# Designing a minibinder for acyl-CoA-binding domain-containing protein 5A

The target was acyl-CoA-binding domain-containing protein 5A from Pancrustacea.

Target sequence: MKNEYDSNANLRYGAFRRSTMAGSSPQQQFDAAVQLIRGLPKDGPFQPSNDMKLRLYGFFKQATEGPCTQPAPSFWDVVGKAKWAAWKNLGDLPSEQAMTSYVDEIKQTSVGV

Starting binder: DDEEDIDALYDRMLYGEEELEEMQEELLNPMLDRVEAAGPSRASREFLEELKANEENFPPPIRRRIRRLLREQQ

The two are predicted to dock like this:
């Protein structure tokens, strides 16, 4: 069980590491980072803080949909409002910079190791 | 569950039911702490009533706390 987790995480982390080598575009690095995060086990060693989850969400939305044009959710929808704010506060951040920022967040963690 | 429902996909990627409930508690409990510290008032009661009206969106510990604070508003 533990060996299977390590093996899968190492494979995805290896693909991510290769994408950050010279020559890869921000889009290629972003795509690899998204696939890494998408494949992480819920009960594995990567357990991001809520702040990190919100930052990743905001950068992901900016990278894929551009600046937020949606109105704020109701005050009682506290998770929705936090997600909305994480996206809205990026303003006009260009989508390639959002991709780079998403990748940089992943680089700053011990994902898969 | 389809590729175009980004919020559901991202919730599945990073949030399980326990993690979502934990995040709700981390965000709501400080708000409820401030209401509790302020004591009874019309503003506190209106805030709590709005939460109560939407309580199906919250985990049981939060629902119980909202109901208790509402009783203390009397």
């Amino acid at each position: 069980m533990k060996n299977e987790y390590d093996s899968n995480a190492n494979l995805r982390y290896g693909a991510f590491r290769r994408s950050t080598m010279a020559g890869s575009s921000p889009q290629q690095q972003f795509d690899a980072a998204v696939q890494l995060i998408r494949g992480l086990p819920k009960d594995g060693p990567f357990q991001p803080s809520n702040d990190m989850k919100l930052r990743l969400y905001g950068f992901f939305k900016q990278a894929t949909e551009g600046p937020c044009t949606q109105p704020a959710p109701s005050f009682w929808d506290v998770v929705g409002k936090a997600k909305w704010a994480a996206w809205k506060n990026l303003g006009d951040l260009p989508s390639e910079q959002a991709m780079t920022s998403y990748v940089d967040e992943i680089k700053q963690t011990s994902v898969g190791v | 569950d389809d590729e175009e429902d980004i919020d559901a996909l991202y919730d599945r990627m990073l949030y399980g039911e326990e993690e979502l409930e934990e995040m709700q508690e981390e965000l709501l409990n400080p708000m409820l702490d401030r209401v509790e510290a302020a004591g009874p008032s019309r503003a506190s009661r209106e805030f709590l009533e709005e939460l109560k009206a939407n309580e199906e969106n919250f985990p049981p510990p939060i629902r119980r706390r909202i109901r208790r604070l509402l009783r203390e508003q009397q």

Every structure and outcome here came from computed predictions of the interface, not from measurements.

Mutant 1. The binder received isoleucine in place of Leu14 and glutamate in place of Asn54. Predicted affinity was lower, so the starting design stayed. Leu14 had touched the target's Lys53 and hydrogen-bonded to it through the backbone, while Asn54 had rested on the target's Trp76. The mutant could not be placed reliably, leaving its contacts unknown.

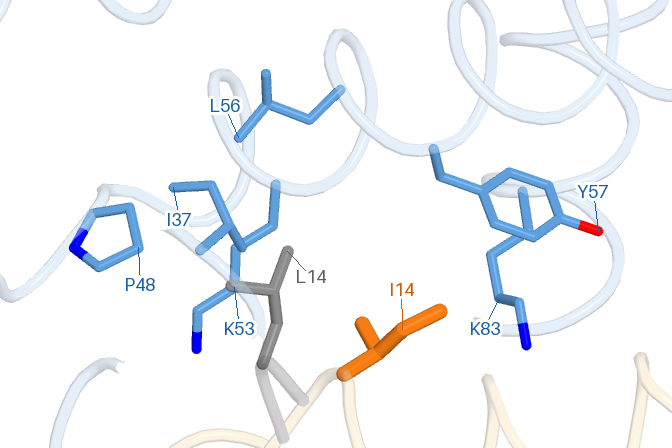
Isoleucine (orange) in place of Leu14 (gray), overlaid on the earlier pose, near target Ile37, Lys53 and Leu56 (blue). Throughout, dashed lines are the polar contacts of just the one model drawn; the text goes by what most predictions agree on, which may be fewer bonds.

Mutant 2. With arginine in place of Met13, the modelled interface improved, making this the best design so far. Methionine had lain against the target's Ile37 and Arg38. Arginine met target Ile37, Leu40 and Lys42 and hydrogen-bonded to the backbone of Leu40, Pro41 and Phe46. Its guanidinium group probably suited the exposed carbonyls of this loop.

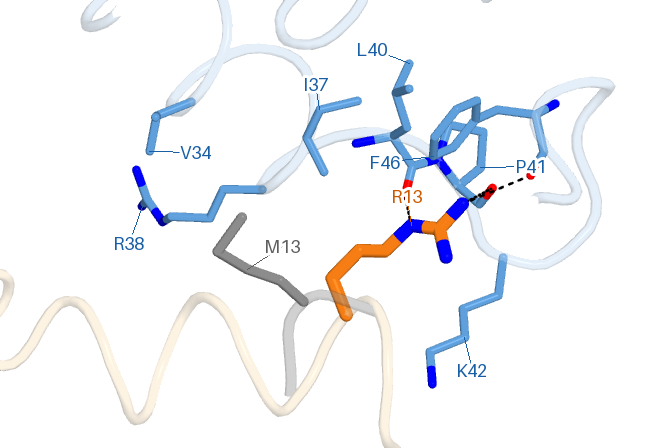
Arginine in place of Met13, near target Leu40, Pro41, Lys42 and Phe46.

Mutant 3. Glutamine in place of both Leu9 and Tyr10, with aspartate in place of Glu19, left predicted affinity about the same and was not kept. Gln9 still touched the target's Arg38, and Gln10 preserved a hydrogen bond to target Tyr102 but lost Ile37. Asp19 added a salt bridge to target Lys53, so gains and losses may have cancelled.

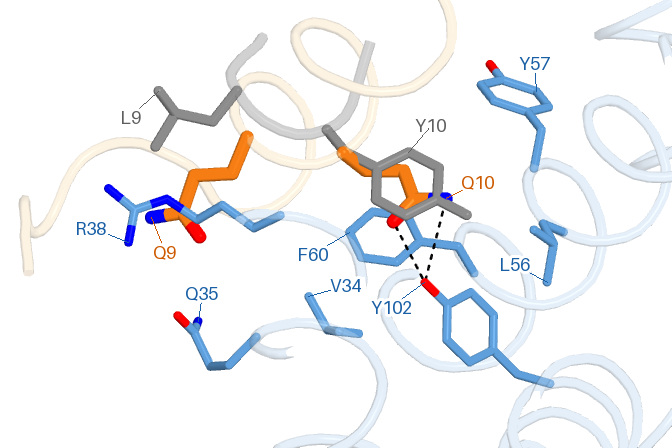
Glutamine in place of Leu9 and Tyr10, near target Arg38, Phe60 and Tyr102.

Mutant 4. Glutamate in place of Asp7 and phenylalanine in place of Tyr15 were predicted to boost binding, and both were carried forward. Glu7 retained the salt bridge to the target's Lys61. Phe15, in the loop after helix 1, traded hydrogen bonds to the target backbone for added packing against target Leu54 and Tyr57, suggesting that a nonpolar ring suited this spot.

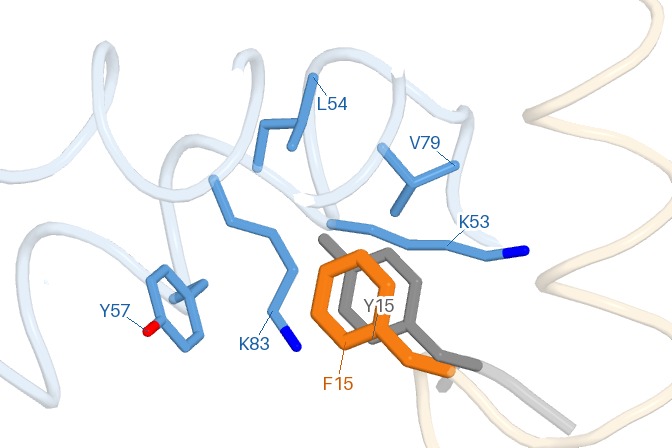
Phenylalanine in place of Tyr15, near target Lys53, Leu54, Tyr57 and Lys83.

Mutant 5. Next came arginine in place of Leu14 and proline in place of Glu50. Predicted affinity was far lower, and no dependable binding arrangement emerged. Leu14 had nestled against the target's Ile37, Lys53 and Leu56, and Glu50 against its Phe75. A charge in that largely greasy site could have been costly, as could a proline within binder helix 3.

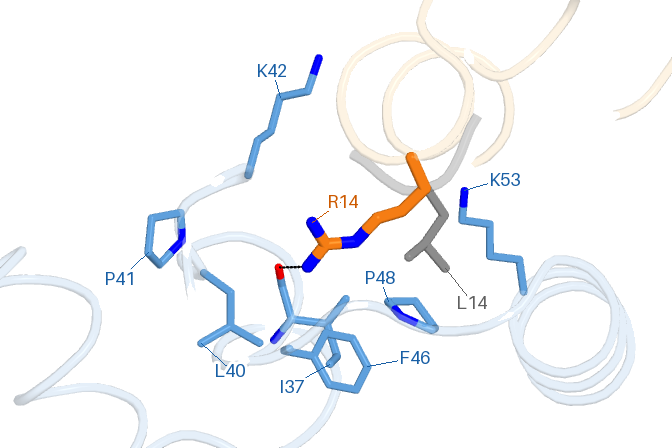
Arginine in place of Leu14, near target Ile37, Phe46 and Lys53.

Mutant 6. With methionine in place of Leu14, lysine in place of Glu19 and aspartate in place of Asn57, the modelled interface deteriorated sharply. Met14 exchanged the target's Ile37 and Leu56 for Phe46 and Pro48. Lys19 gave up a salt bridge to target Lys42 and sat near the similarly charged Lys53, while Asp57 only grazed target Trp76. Any of these might have contributed.

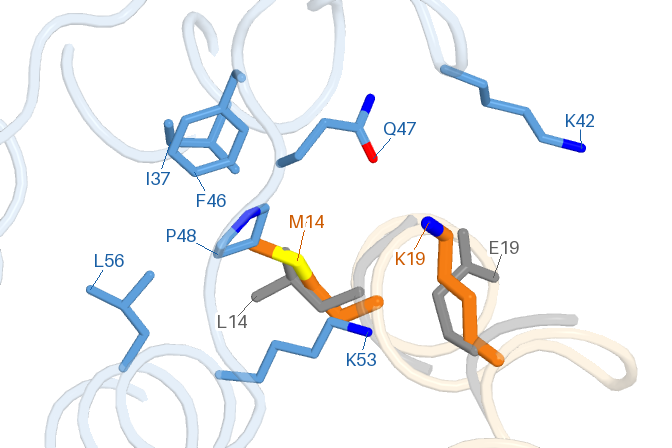
Methionine in place of Leu14 and lysine in place of Glu19, near target Lys42, Phe46 and Lys53.

Mutant 7. Glutamine in place of Tyr10 and tyrosine in place of Phe15 were expected to reduce affinity. Gln10 still hydrogen-bonded to the target's Tyr102 but lost the ring's packing, and Tyr15 left target Leu54 and Tyr57 while bonding to the backbone of Lys53. Polar contacts apparently did not repay the lost nonpolar ones.

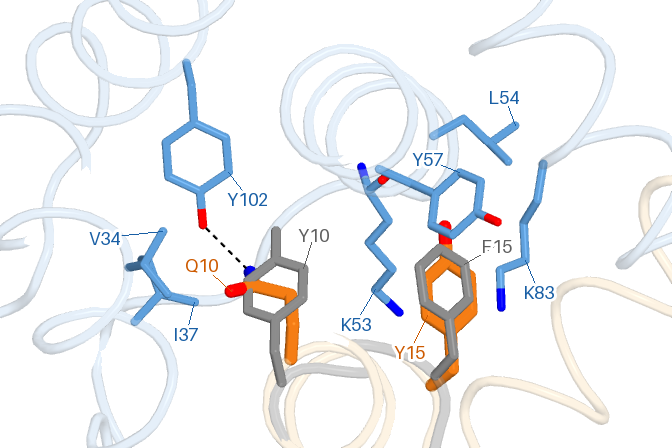
Glutamine in place of Tyr10 and tyrosine in place of Phe15, near target Ile37, Tyr57 and Tyr102.

Mutant 8. With glutamine in place of Leu9 and leucine in place of Tyr10, predicted affinity was higher, and this became the best design so far. Gln9 added a hydrogen bond to the target's Arg38. Leu10 gave up target Tyr102 but fitted against Val34, Ile37, Arg38 and Phe60, a mostly hydrophobic patch that plausibly suited an aliphatic side chain. Neither replacement was tested alone.

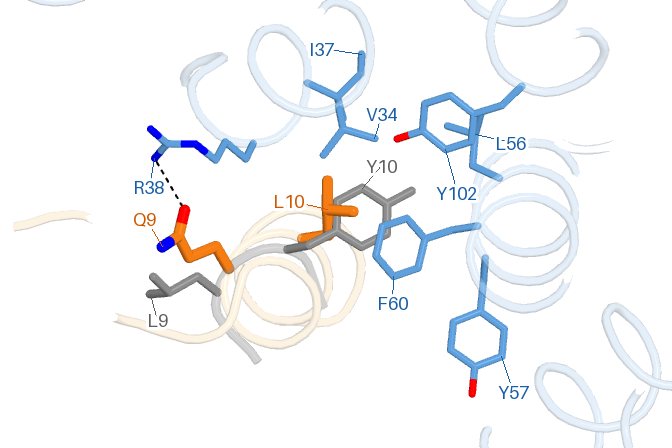
Glutamine in place of Leu9 and leucine in place of Tyr10, near target Val34, Arg38 and Phe60.

Mutant 9. This one combined serine in place of Asp5, proline in place of Glu17 and tyrosine in place of Phe58. The modelled interface improved, and all three were kept. Phe58 had leaned on the target's Trp76, whereas tyrosine, with its added hydroxyl, hydrogen-bonded to that residue's backbone. Ser5 and Pro17 made no lasting target contact, though proline may have steadied the start of helix 2.

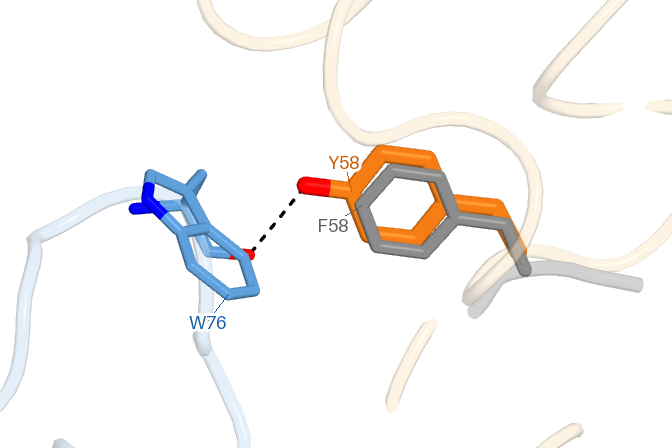
Tyrosine in place of Phe58, near target Trp76.

Mutant 10. Tyrosine in place of Arg13 and phenylalanine in place of Leu14 made little difference to predicted affinity and were not adopted. Tyr13 retained a hydrogen bond to the backbone of the target's Pro41, and Phe14 kept leucine's partners while adding target Phe46 and Pro48. Packing lost at binder positions 9 and 10 may have offset those additions.

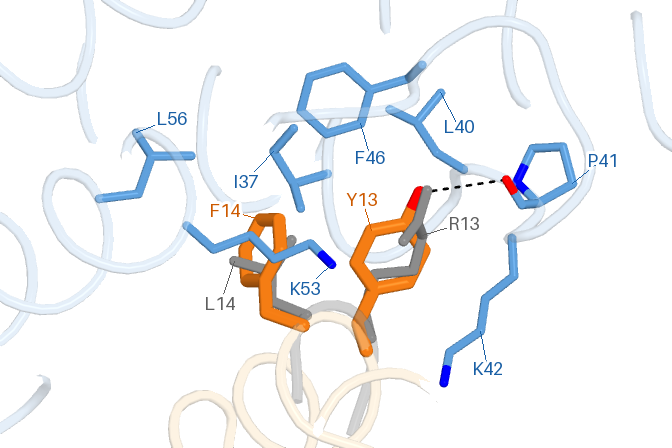
Tyrosine in place of Arg13 and phenylalanine in place of Leu14, near target Ile37, Pro41 and Phe46.

Mutant 11. With valine in place of Glu22, the modelled interface was neither better nor worse, so the best design so far stood. Both side chains merely brushed the target's Asn50, consistent with a peripheral position on helix 2.

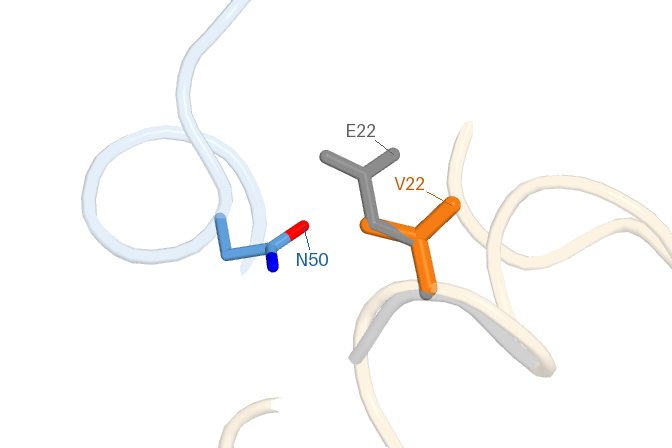
Valine in place of Glu22, near target Asn50.

Mutant 12. Asparagine in place of Glu22, alanine in place of Val35 and glutamine in place of Asn57 left predicted binding essentially level, and none was retained. Asn22 hydrogen-bonded to the target's Asn50, Gln57 reached its Trp76, and Ala35 stayed off the interface. The contacts did not explain why nothing was gained.

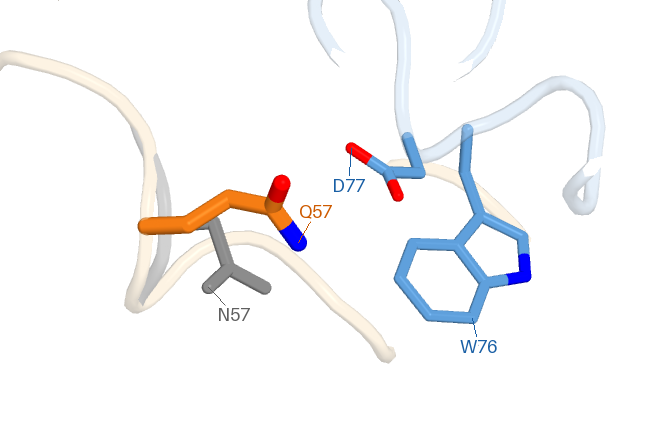
Glutamine in place of Asn57, near target Trp76 and Asp77.

Mutant 13. The replacements were alanine in place of Glu18, methionine in place of Phe47 and histidine in place of Asn54. Predicted affinity hardly moved, and they were set aside. Glu18 had only skimmed the target's Lys42, and the new helix 3 residues took over the existing contacts with target Phe75 and Trp76.

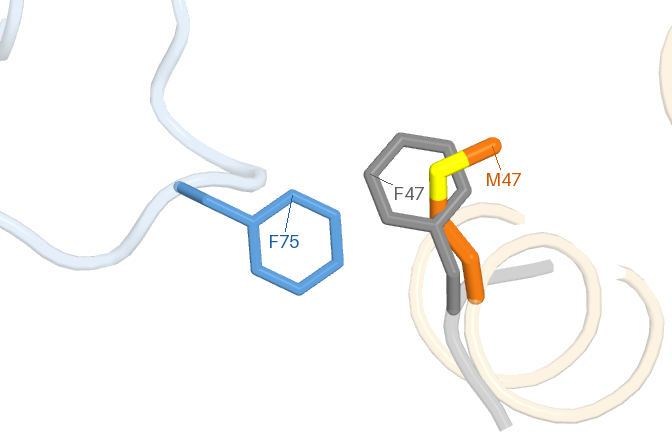
Methionine in place of Phe47, near target Phe75.

Mutant 14. Methionine in place of Phe47, now with histidine in place of both Asn54 and Glu56, gave a comparable modelled interface and was not kept. Packing against the target's Phe75 and Trp76 persisted, and binder position 56 had no regular partner. These target rings seemed to accept more than one kind of neighbor.

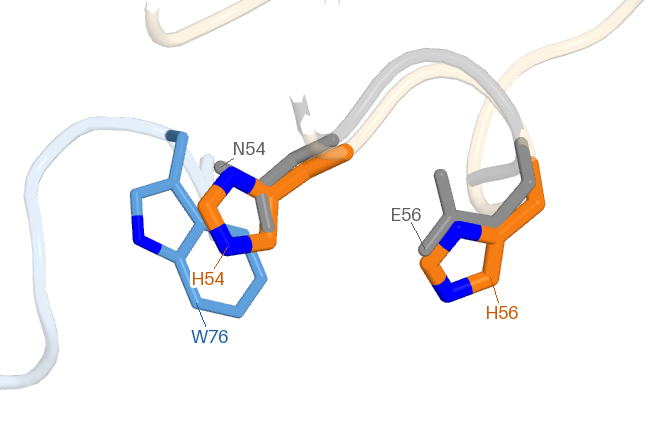
Histidine in place of Asn54 and Glu56, near target Trp76.

Mutant 15. Methionine in place of Ile6, tryptophan in place of Arg13 and tyrosine in place of Gln24 were predicted to diminish binding. All three packed more extensively, and Trp13 hydrogen-bonded to the target backbone at Ile37 and Leu40, though not at Pro41. However, binder Leu10 lost target Val34 and Arg38, and binder Leu14 lost target Ile37. The extra bulk may have unseated helix 1.

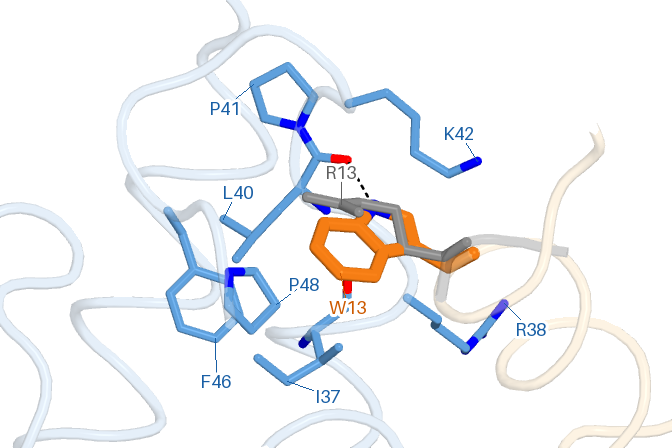
Tryptophan in place of Arg13, near target Ile37, Leu40, Lys42 and Phe46.

Mutant 16. With phenylalanine in place of Leu10 and alanine in place of Leu14, predicted affinity was much lower. Phe10 left leucine's patch for the target's Leu56 and Tyr57, while the small Ala14 reached only target Lys53. Binder Arg13 also lost part of its hold on the target loop, suggesting a disturbance along helix 1.

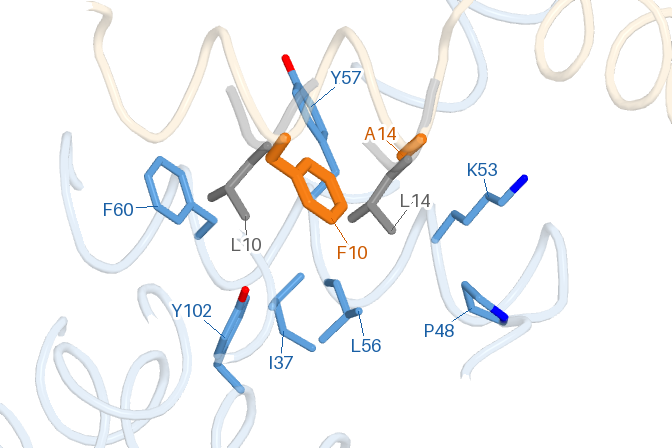
Phenylalanine in place of Leu10 and alanine in place of Leu14, near target Lys53, Leu56 and Tyr57.

Mutant 17. Alanine in place of Asp11 and valine in place of Leu14 were expected to reduce affinity. Alanine removed the salt bridge to the target's Lys83, and the shorter valine no longer reached target Ile37 or Leu56. Either loss could have been responsible.

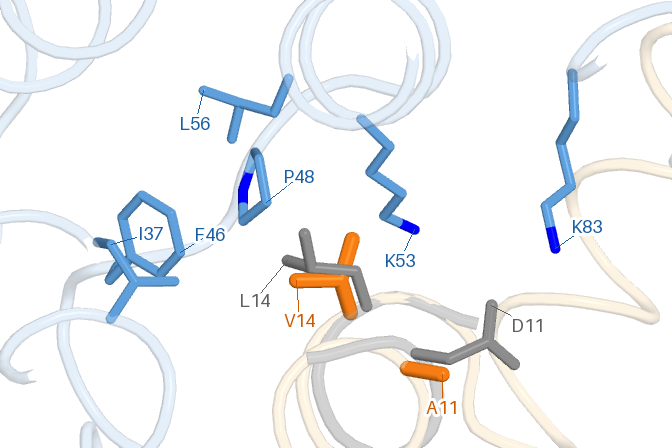
Alanine in place of Asp11 and valine in place of Leu14, near target Ile37, Leu56 and Lys83.

Mutant 18. With methionine in place of Arg13 as the sole replacement, the modelled interface deteriorated. Methionine still lay against the target's Leu40 and Lys42 but could not donate arginine's hydrogen bonds to the loop backbone. This mirrored mutant 2 and supported the inference that those bonds mattered.

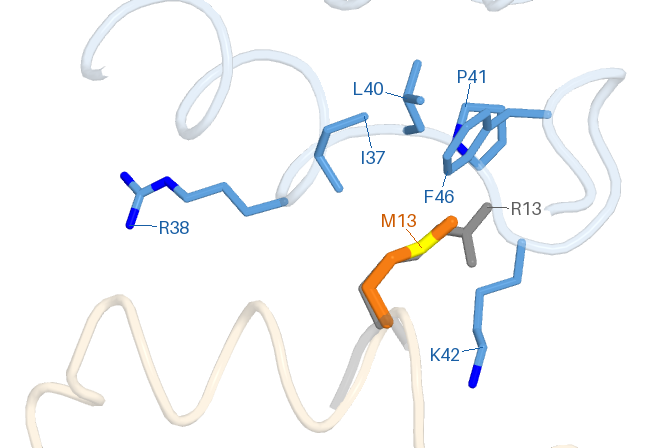
Methionine in place of Arg13, near target Leu40, Pro41, Lys42 and Phe46.

Mutant 19. Phenylalanine in place of Met23 and alanine in place of Tyr58 were predicted to diminish binding greatly. On helix 2, Phe23 kept the target's Asn50, Leu54 and Val79 but lost Lys53, and Ala58 let go of target Trp76. A rigid ring at 23, a missing ring at 58, or both may have caused the drop.

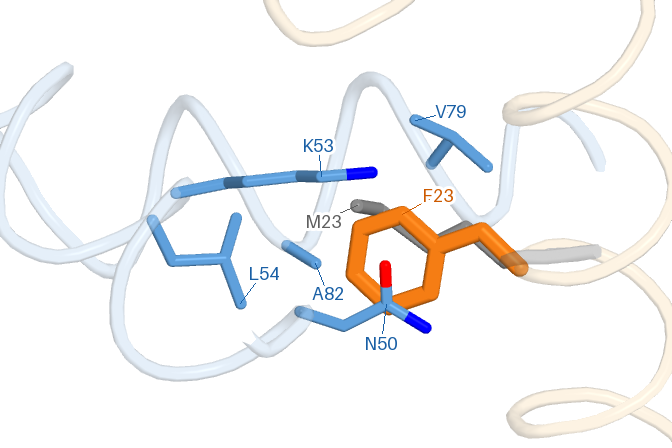
Phenylalanine in place of Met23, near target Asn50, Lys53, Leu54 and Val79.

The best design overall was mutant 9, with a confidently modelled interface and far higher predicted affinity than the start. It had accumulated Ser5, Glu7, Gln9, Leu10, Arg13, Phe15, Pro17 and Tyr58.

Final binder: DDEESIEAQLDRRLFGPEELEEMQEELLNPMLDRVEAAGPSRASREFLEELKANEENYPPPIRRRIRRLLREQQ

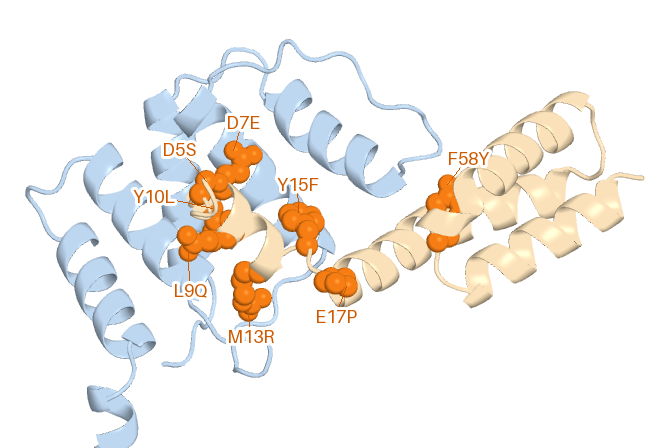
The final complex, with the target pale blue, the binder pale orange and the replaced side chains as orange spheres.

So what did this target want? The predictions most clearly favored arginine at binder position 13, donating hydrogen bonds to the target loop around Pro41. Nearby they favored leucines at 10 and 14 against the hydrophobic surface around target Ile37, and phenylalanine at 15 against target Leu54 and Tyr57. The preferred design also paired Gln9 with target Arg38, and acidic residues at 7, 11 and 19 with target Lys61, Lys83 and Lys42. Nonpolar residues at 20, 23, 27 and 28 covered target Val78 and Val79, while helix 3 and Tyr58 held target Phe75 and Trp76, with room for variation at 47 and 54.

The predictions disfavored small, beta-branched or charged residues at binder position 14, as well as methionine there. They also argued against losing the acids at 11 and 19, crowding helix 1 with tryptophan, and pairing a ring at 23 with alanine at 58. Apart from the comparison of arginine with methionine at 13, these preferences rested on combined replacements or modelled contacts, so each residue's share remained an inference.